Mutations in a minibinder against hemerythrin

The binder covers a largely helical surface of hemerythrin from Pseudomonadota, where nonpolar side chains lie among charged and polar ones. All structures and effects on binding described here are computed, and none has been checked by experiment.

Target sequence: MRPVTAGGEKSMELVRWKSEFNLGLDGIDEQHQTLLDLINEVWRLIIAKADPQAVMKVLEELEHYTREHFRDEEAFMRAVGYKGVEAHVREHEAFVTRIEREKRGAQAAGQLSLDLLRFLENWLIDHIQGSDRAYAEYVQKRSSGSLLSRFFRRFR

Starting binder, 63 residues: MSKKELLKKIIEYMKEGDLEEAFKIVAKMDLSEEKKIELAKAVFNLGIPGKEEDLYKVKKLIQ

Predicted starting complex, target first:
């Protein structure tokens, strides 16, 4: 059975945030949590049979937030000199293209497929644990310690 | 533009939530790779809503 948290009658979530998804960059970890929350909100609205316009509104919020997140992430990777940035950008572009296509299809059909939601969730988790972790590890190897940690020690 | 002025602009972008623009400044600064990494990490870690009062620490750590 796919992970489904039973919480009373018919309480279901796609995926909960797990500590192993954290990369150790608070801003990015928060953005990742927001992305998962938006995906889960779309899921919740579909299960609740919410008005299609309400579902499309959250999907548009997800798309918008995804683009801003990707821009921040790509700019970070360039600022730190991560050599894998262009391959990472191509993954981001493919995901955005997929969201755009599915959004147009949902508008034409008047509904979103649950297969799309499964895809979005799986993609996000796989991307965080794969490609995102790669740049986080690159950064970790080139850091002798937290800048904030050294700062706070000097002010004790 | 001096490093001090660039850091001030980075802080201003962080307050506005424009992390992409802050990172673009970091990328172009005349800093060692290690210092760019530390500054970029600070931008991400301190650019969260609710940490604005801690932004002054970026100036002290990078000087």
């Amino acid at each position: 059975m796919r992970p489904v948290t039973a919480g009373g009658e018919k309480s279901m979530e796609l995926v909960r945030w797990k500590s192993e998804f954290n990369l150790g960059l608070d801003g990015i970890d928060e953005q990742h949590q927001t992305l998962l929350d938006l995906i889960n909100e779309v899921w919740r609205l579909i299960i609740a049979k919410a008005d299609p316009q309400a579902v499309m509104k959250v999907l548009e919020e997800l798309e918008h937030y995804t683009r801003e997140h990707f821009r921040d992430e790509e700019a970070f990777m360039r600022a730190v000199g991560y050599k894998g940035v262009e391959a990472h950008v191509r993954e981001h572009e493919a995901f955005v293209t997929r969201i755009e296509r599915e959004k147009r299809g949902a508008q034409a059909a008047g509904q979103l497929s649950l297969d799309l939601l499964r895809f979005l969730e799986n993609w996000l988790i796989d991307h965080i644990q794969g490609s995102d972790r790669a740049y986080a590890e690159y950064v970790q190897k080139r850091s002798s310690g937290s800048l904030l940690s050294r700062f706070f020690r000097r002010f004790r | 533009m001096s490093k001090k002025e660039l850091l001030k602009k980075i802080i201003e972008y962080m307050k506005e939530g424009d992390l992409e623009e802050a990172f673009k400044i970091v990328a172009k600064m005349d800093l060692s790779e290690e210092k760019k990494i530390e500054l970029a990490k600070a931008v991400f870690n301190l650019g969260i809503p609710g940490k604005e009062e801690d932004l002054y620490k970026v100036k002290k750590l990078i000087q």

In the starting model, the binder's second and third helices lie across the target's Asp72, Ala75, Phe76 and Ala79, with further contacts around Leu25 to Ile28 and Tyr138 to Ser143. Each candidate is a single mutation of the current lead, initially the starting binder, and is compared with it.

(1) E38D leaves the score essentially unchanged. In the binder's third helix, Glu38 hydrogen-bonds to the target's Ser143, whereas the shorter Asp38 bonds to the side chain and backbone of Ser144. One polar partner seems to substitute for another on this loop, and the starting binder remains the lead.

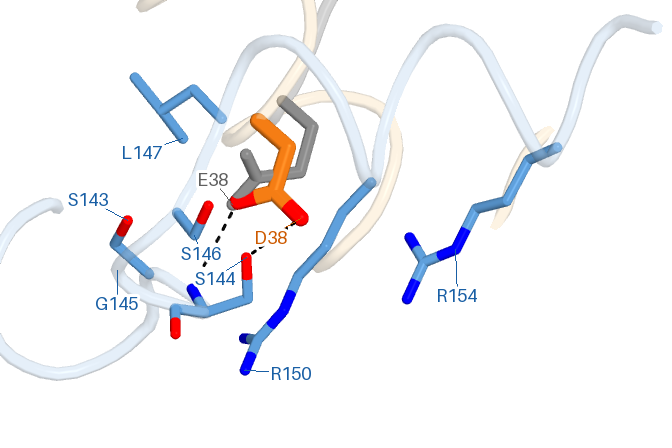
E38D near the target's Ser143 and Ser144, with the old side chain in gray, the new one in orange and target residues in blue. Only one of the repeated predictions is pictured each time, with dashes for its possible hydrogen bonds; some don't hold up in repeat predictions, and the text doesn't count them.

(2) N45H is superior by the score. Asn45, also in the third helix, bonds to the backbone of the target's Asp26; histidine keeps a hydrogen bond to that residue and adds packing against Leu148. The binder shifts, bringing its Leu39, Ala42 and Val58 onto the target's Phe152 while its Glu38 lets go of Ser143. The gain plausibly comes from this extra nonpolar contact, helped by a ring that can both bond and pack. The candidate becomes the current lead.

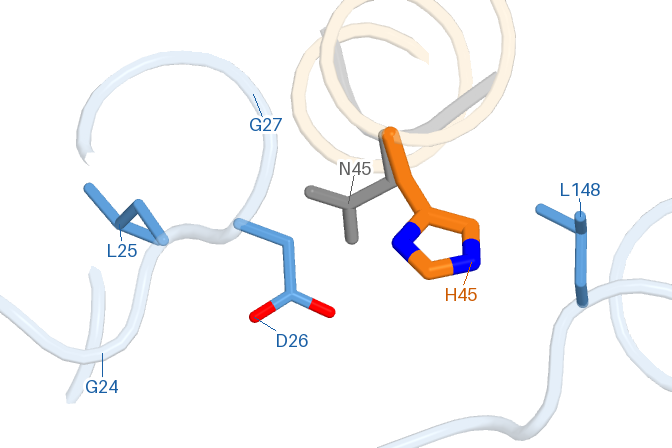
N45H with the target's Asp26 and Leu148.

(3) With F23I, the candidate is far inferior. Phe23, in the second helix, rests on the target's Asp72, Ala75 and Phe76, but no reliable binding pose emerges with isoleucine. A smaller, branched side chain probably cannot cover the surface that the flat ring does.

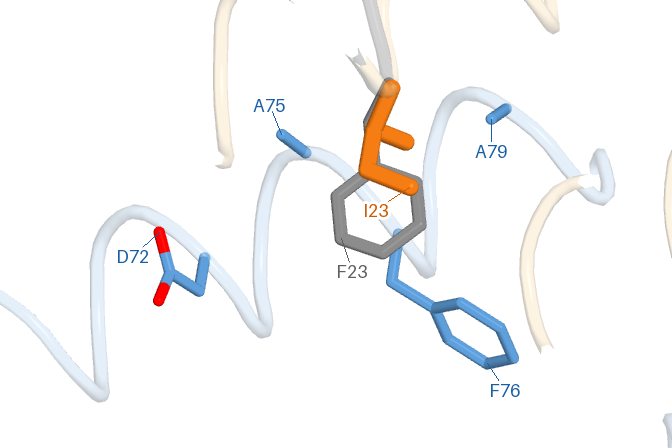
F23I laid onto the earlier design's pose, beside the target's Asp72, Ala75 and Phe76.

(4) L61M scores about level with the lead and is not kept. Leu61, in the fourth helix, contacts the target's Ser149 and Arg153 and makes a backbone hydrogen bond to Arg156. Methionine only grazes Phe152, while the binder's Glu38 regains its bond to Ser143. The leucine's contacts appear dispensable, or are offset by that bond.

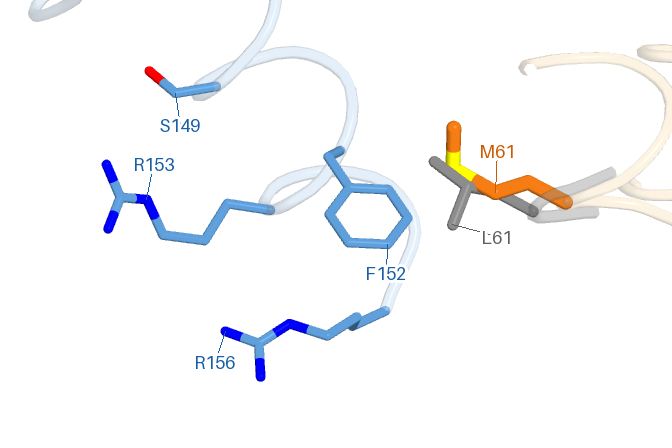
L61M among the target's Ser149, Phe152, Arg153 and Arg156.

(5) L39I proves far inferior by the score. From the third helix, Leu39 lies against the target's Phe151 and Phe152, whereas isoleucine holds no consistent contact. The two are equal in size and similarly hydrophobic, so shape is the likely cause: isoleucine branches nearer the backbone and suits a helix less well.

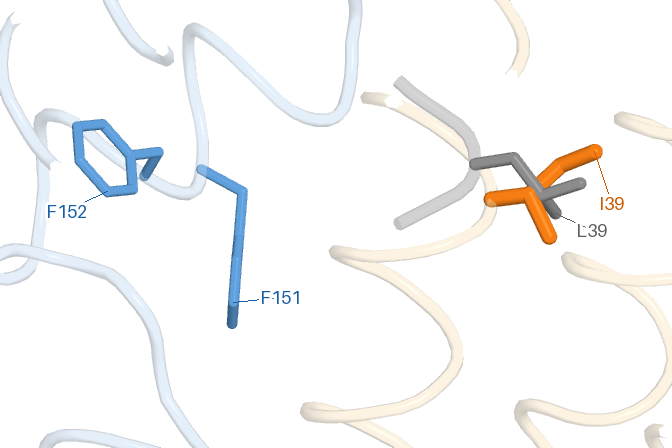
L39I facing the target's Phe151 and Phe152.

(6) A40L also yields a far inferior candidate. Ala40 sets its methyl group against the target's Phe76, and with leucine the complex can no longer be modeled with confidence. The helices presumably approach too closely here to admit the larger side chain.

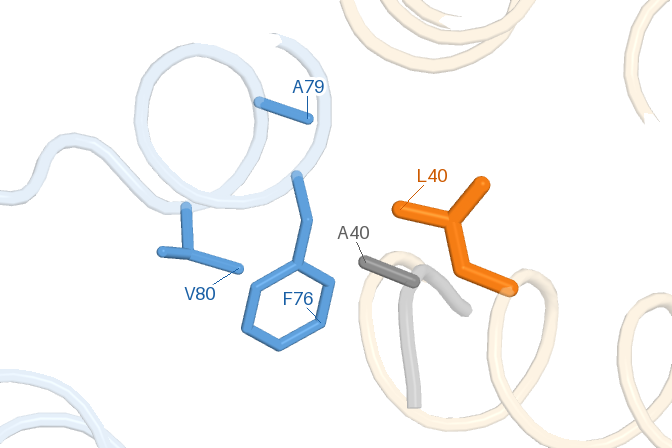
A40L superimposed on the earlier design's pose, near the target's Phe76, Ala79 and Val80.

(7) By the score, F44Y is superior to the current lead. Phe44, in the third helix, packs against the target's Gly27, Ile28, Asp72 and Phe76. Tyrosine preserves all of this, also touches Gln31, and hydrogen-bonds to Gln31 and the backbone of Glu73. The binder's Leu19 additionally meets Asp72. The hydroxyl evidently finds polar partners without displacing the ring, and the new lead carries N45H+F44Y.

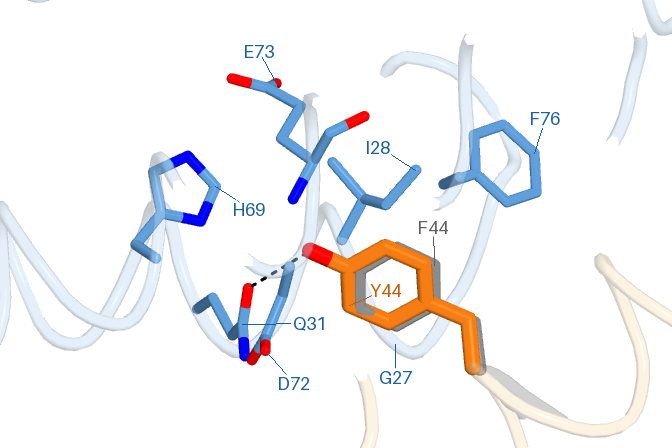
F44Y surrounded by the target's Gly27, Ile28, Gln31, Asp72, Glu73 and Phe76.

(8) E21S makes no appreciable difference. Neither glutamate nor serine at this second-helix position has a lasting contact with the target, which probably explains the tolerance. The binder's Leu7 picks up the target's Phe152 without evident benefit, and the lead stands.

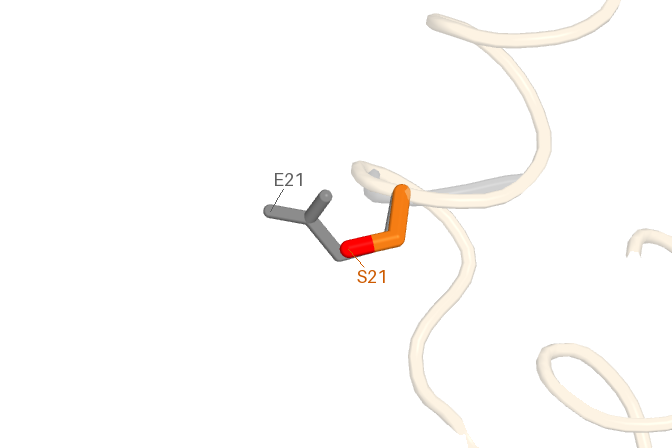
E21S, with no target residue close enough to be drawn.

(9) L7K is inferior by the score. Leu7, in the first helix, lies on the target's Phe155, a contact that lysine does not sustain. The binder also loses the contacts of Lys3 with Phe155, Glu38 with Ser144 and Leu39 with Phe152. A charged group seems ill suited to this aromatic patch.

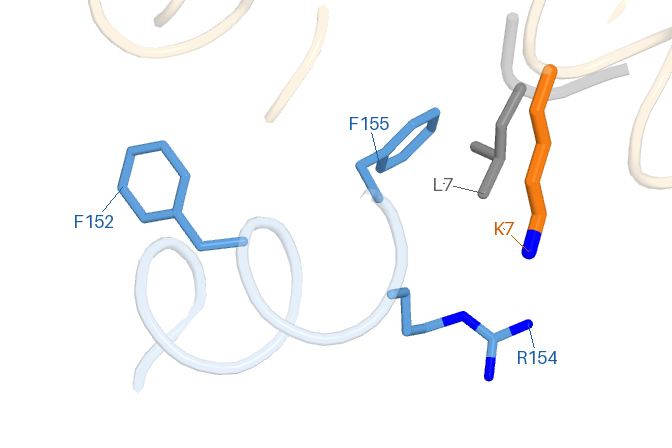
L7K near the target's Phe152, Arg154 and Phe155.

(10) K41N likewise gives an inferior candidate. Lys41 extends from the third helix along the target's Leu25, Phe76 and Val139 and hydrogen-bonds to Ser143. Asparagine merely brushes these residues. It probably lacks the long hydrocarbon stem that lets lysine pack while delivering a polar tip.

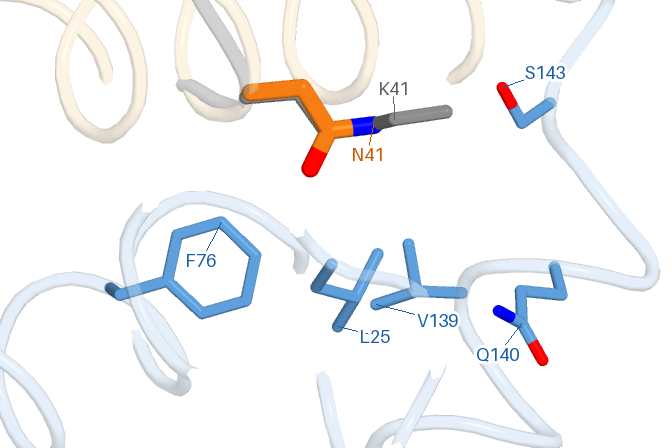
K41N with the target's Leu25, Phe76, Val139 and Ser143.

(11) For L19I, the score is comparable to the lead's, and the mutation is set aside. Either side chain packs against the target's Asp72 from the second helix, so branching seems to matter little here. New contacts of the binder's Leu7 with Phe152, and of its Glu38 with Ser143 and the Ser144 backbone, bring no clear advantage.

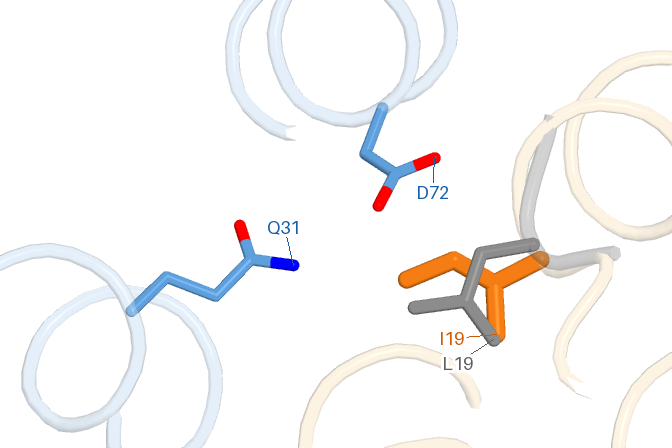
L19I beside the target's Gln31 and Asp72.

(12) E38R comes out inferior. In the current lead, Glu38 bonds to the target's Ser144 and leans on Phe151; arginine keeps neither contact. The binder moves, drawing its Lys3 and Leu7 off Phe155 and its Leu39 off Phe151. Since aspartate was tolerated earlier, a bulky positive group may be unwelcome beside the target's arginine-rich C-terminal segment.

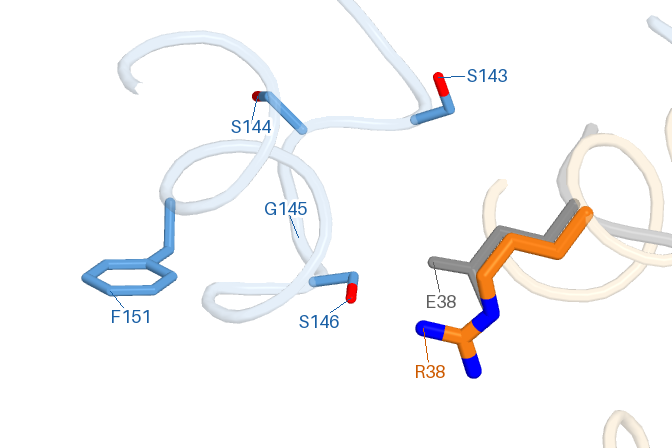
E38R near the target's Ser143, Ser144 and Phe151.

(13) A27Q is neither superior nor inferior. Ala27, in the second helix, touches the target's Ala79, and glutamine retains this while reaching Arg78. There appears to be room for a longer side chain but little to gain, and alanine stays.

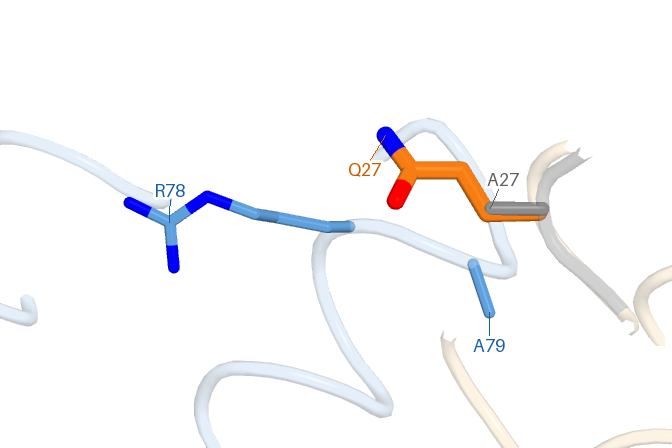
A27Q against the target's Arg78 and Ala79.

(14) The score rates L46V inferior. Leu46, late in the third helix, meets the target's Leu148, which the shorter valine apparently cannot reach. The binder's Ala42 also parts from Phe152 and its Glu38 from Ser144, suggesting that the leucine helps hold this part of the target in place.

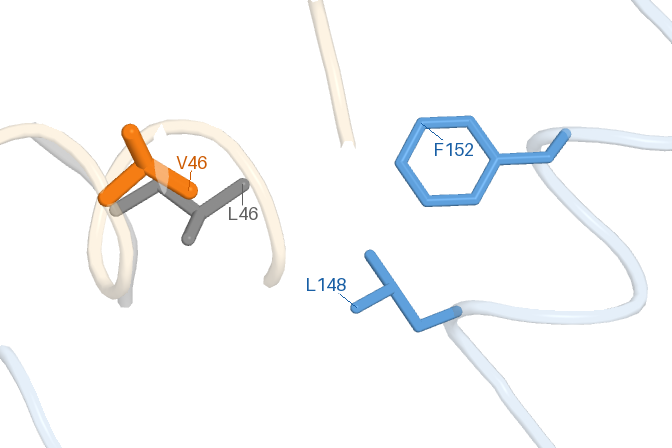
L46V with the target's Leu148 and Phe152.

(15) K41H is far inferior to the lead. Of lysine's partners on the target, histidine retains only Leu25, giving up Phe76, Val139 and Ser143. The binder's Lys3 and Leu7 also leave Phe155, and its Glu38 loses Ser144. As with asparagine, insufficient reach is a likely cause, perhaps compounded by the rigid ring.

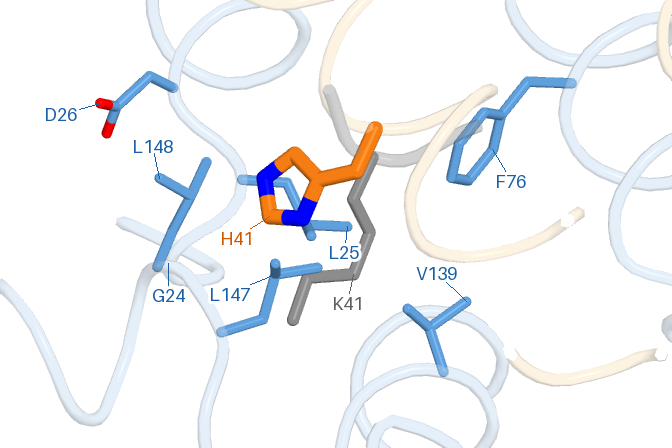
K41H near the target's Leu25, Phe76 and Val139.

(16) F23Y produces a far inferior score. The ring still contacts the target's Ala75 and Phe76 but exchanges Asp72 for Ala79. The binder's Tyr44 loses its bond to the Glu73 backbone, and its Glu38 switches from Ser144 to Ser143. The hydroxyl finds no bonding partner and may force the ring aside; taken with the isoleucine result, this suggests a close fit to phenylalanine.

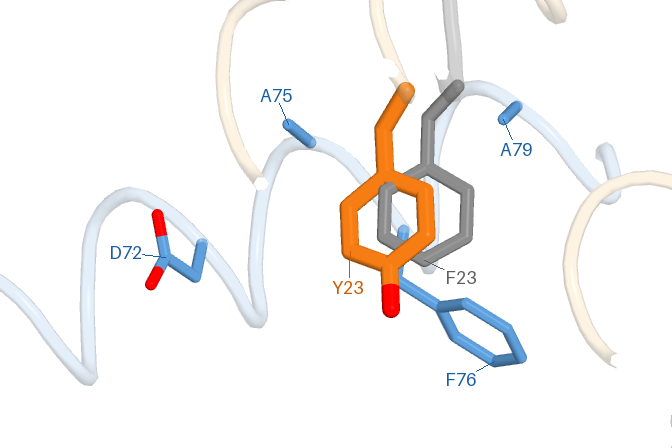
F23Y with the target's Asp72, Ala75, Phe76 and Ala79.

(17) L39R, too, is far inferior by the score. Leucine's packing on the target's Phe151 and Phe152 gives way to a positive charge near Arg154, and the binder's Lys3 and Glu38 lose Phe155 and Ser144, respectively. Repulsion may contribute, but uncharged isoleucine also fares badly, so lost packing is the more general explanation.

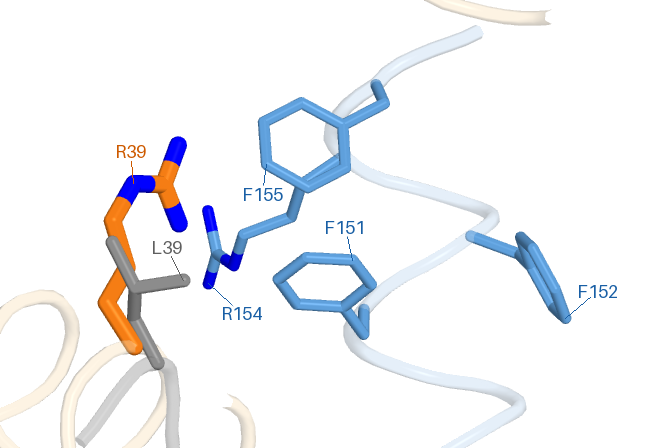
L39R among the target's Phe151, Phe152, Arg154 and Phe155.

(18) K3R has little effect on the score, so lysine is retained. Both residues rest on the target's Phe155 from the first helix, as is reasonable for two long, positively charged side chains.

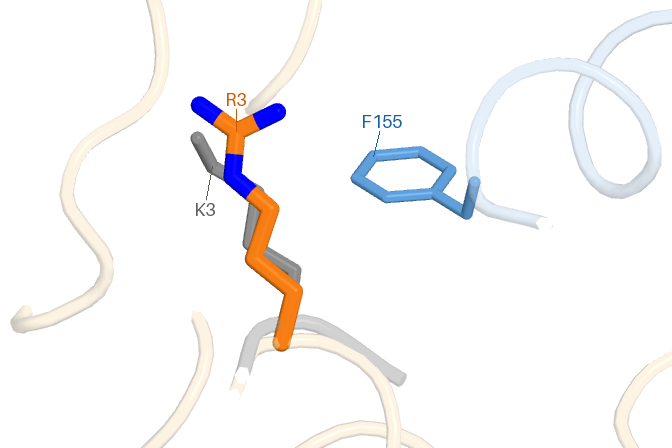
K3R beside the target's Phe155.

(19) E38G scores much the same as the lead and is not adopted. Glycine gives up the bond to the target's Ser144 and only skims Phe151, while the binder's Leu7 gains Phe152. The glutamate therefore seems to contribute little, and the penalty for arginine probably reflects its own bulk or charge.

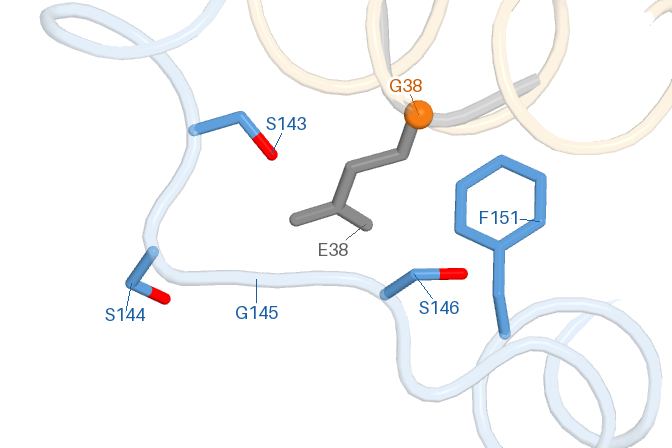
E38G near the target's Ser144 and Phe151.

The best design overall is candidate 7, carrying N45H+F44Y. It is far superior to the starting binder by the score, and its interface is predicted with confidence.

Final binder: MSKKELLKKIIEYMKEGDLEEAFKIVAKMDLSEEKKIELAKAVYHLGIPGKEEDLYKVKKLIQ

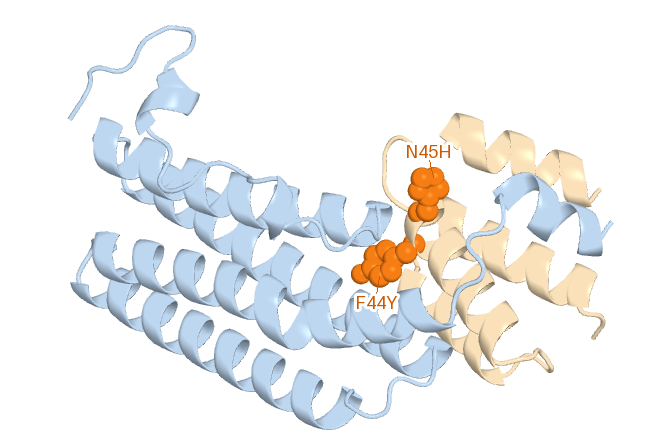
The final complex, with the target in pale blue, the binder in pale orange and the mutated side chains as orange spheres.

The predictions favor a binder that fits closely around the target's Phe76: phenylalanine at binder position 23, a small alanine at 40, a long lysine at 41, and tyrosine at 44, where a hydroxyl can reach the target's Gln31 and Glu73 backbone. Histidine is preferred to asparagine at 45, beside the target's Asp26. Leucines at binder positions 7, 39 and 46 serve a second nonpolar patch, formed by the target's Leu148, Phe151, Phe152 and Phe155.

Binder positions 3, 19, 21, 27 and 61 tolerate the substitutions tried, and 38 accepts an acidic residue or glycine. Predicted binding suffers from positive charge at 7, 38 or 39, branching near the backbone at 23, 39 or 46, a shorter side chain at 41, added bulk at 40, or a hydroxyl on the ring at 23.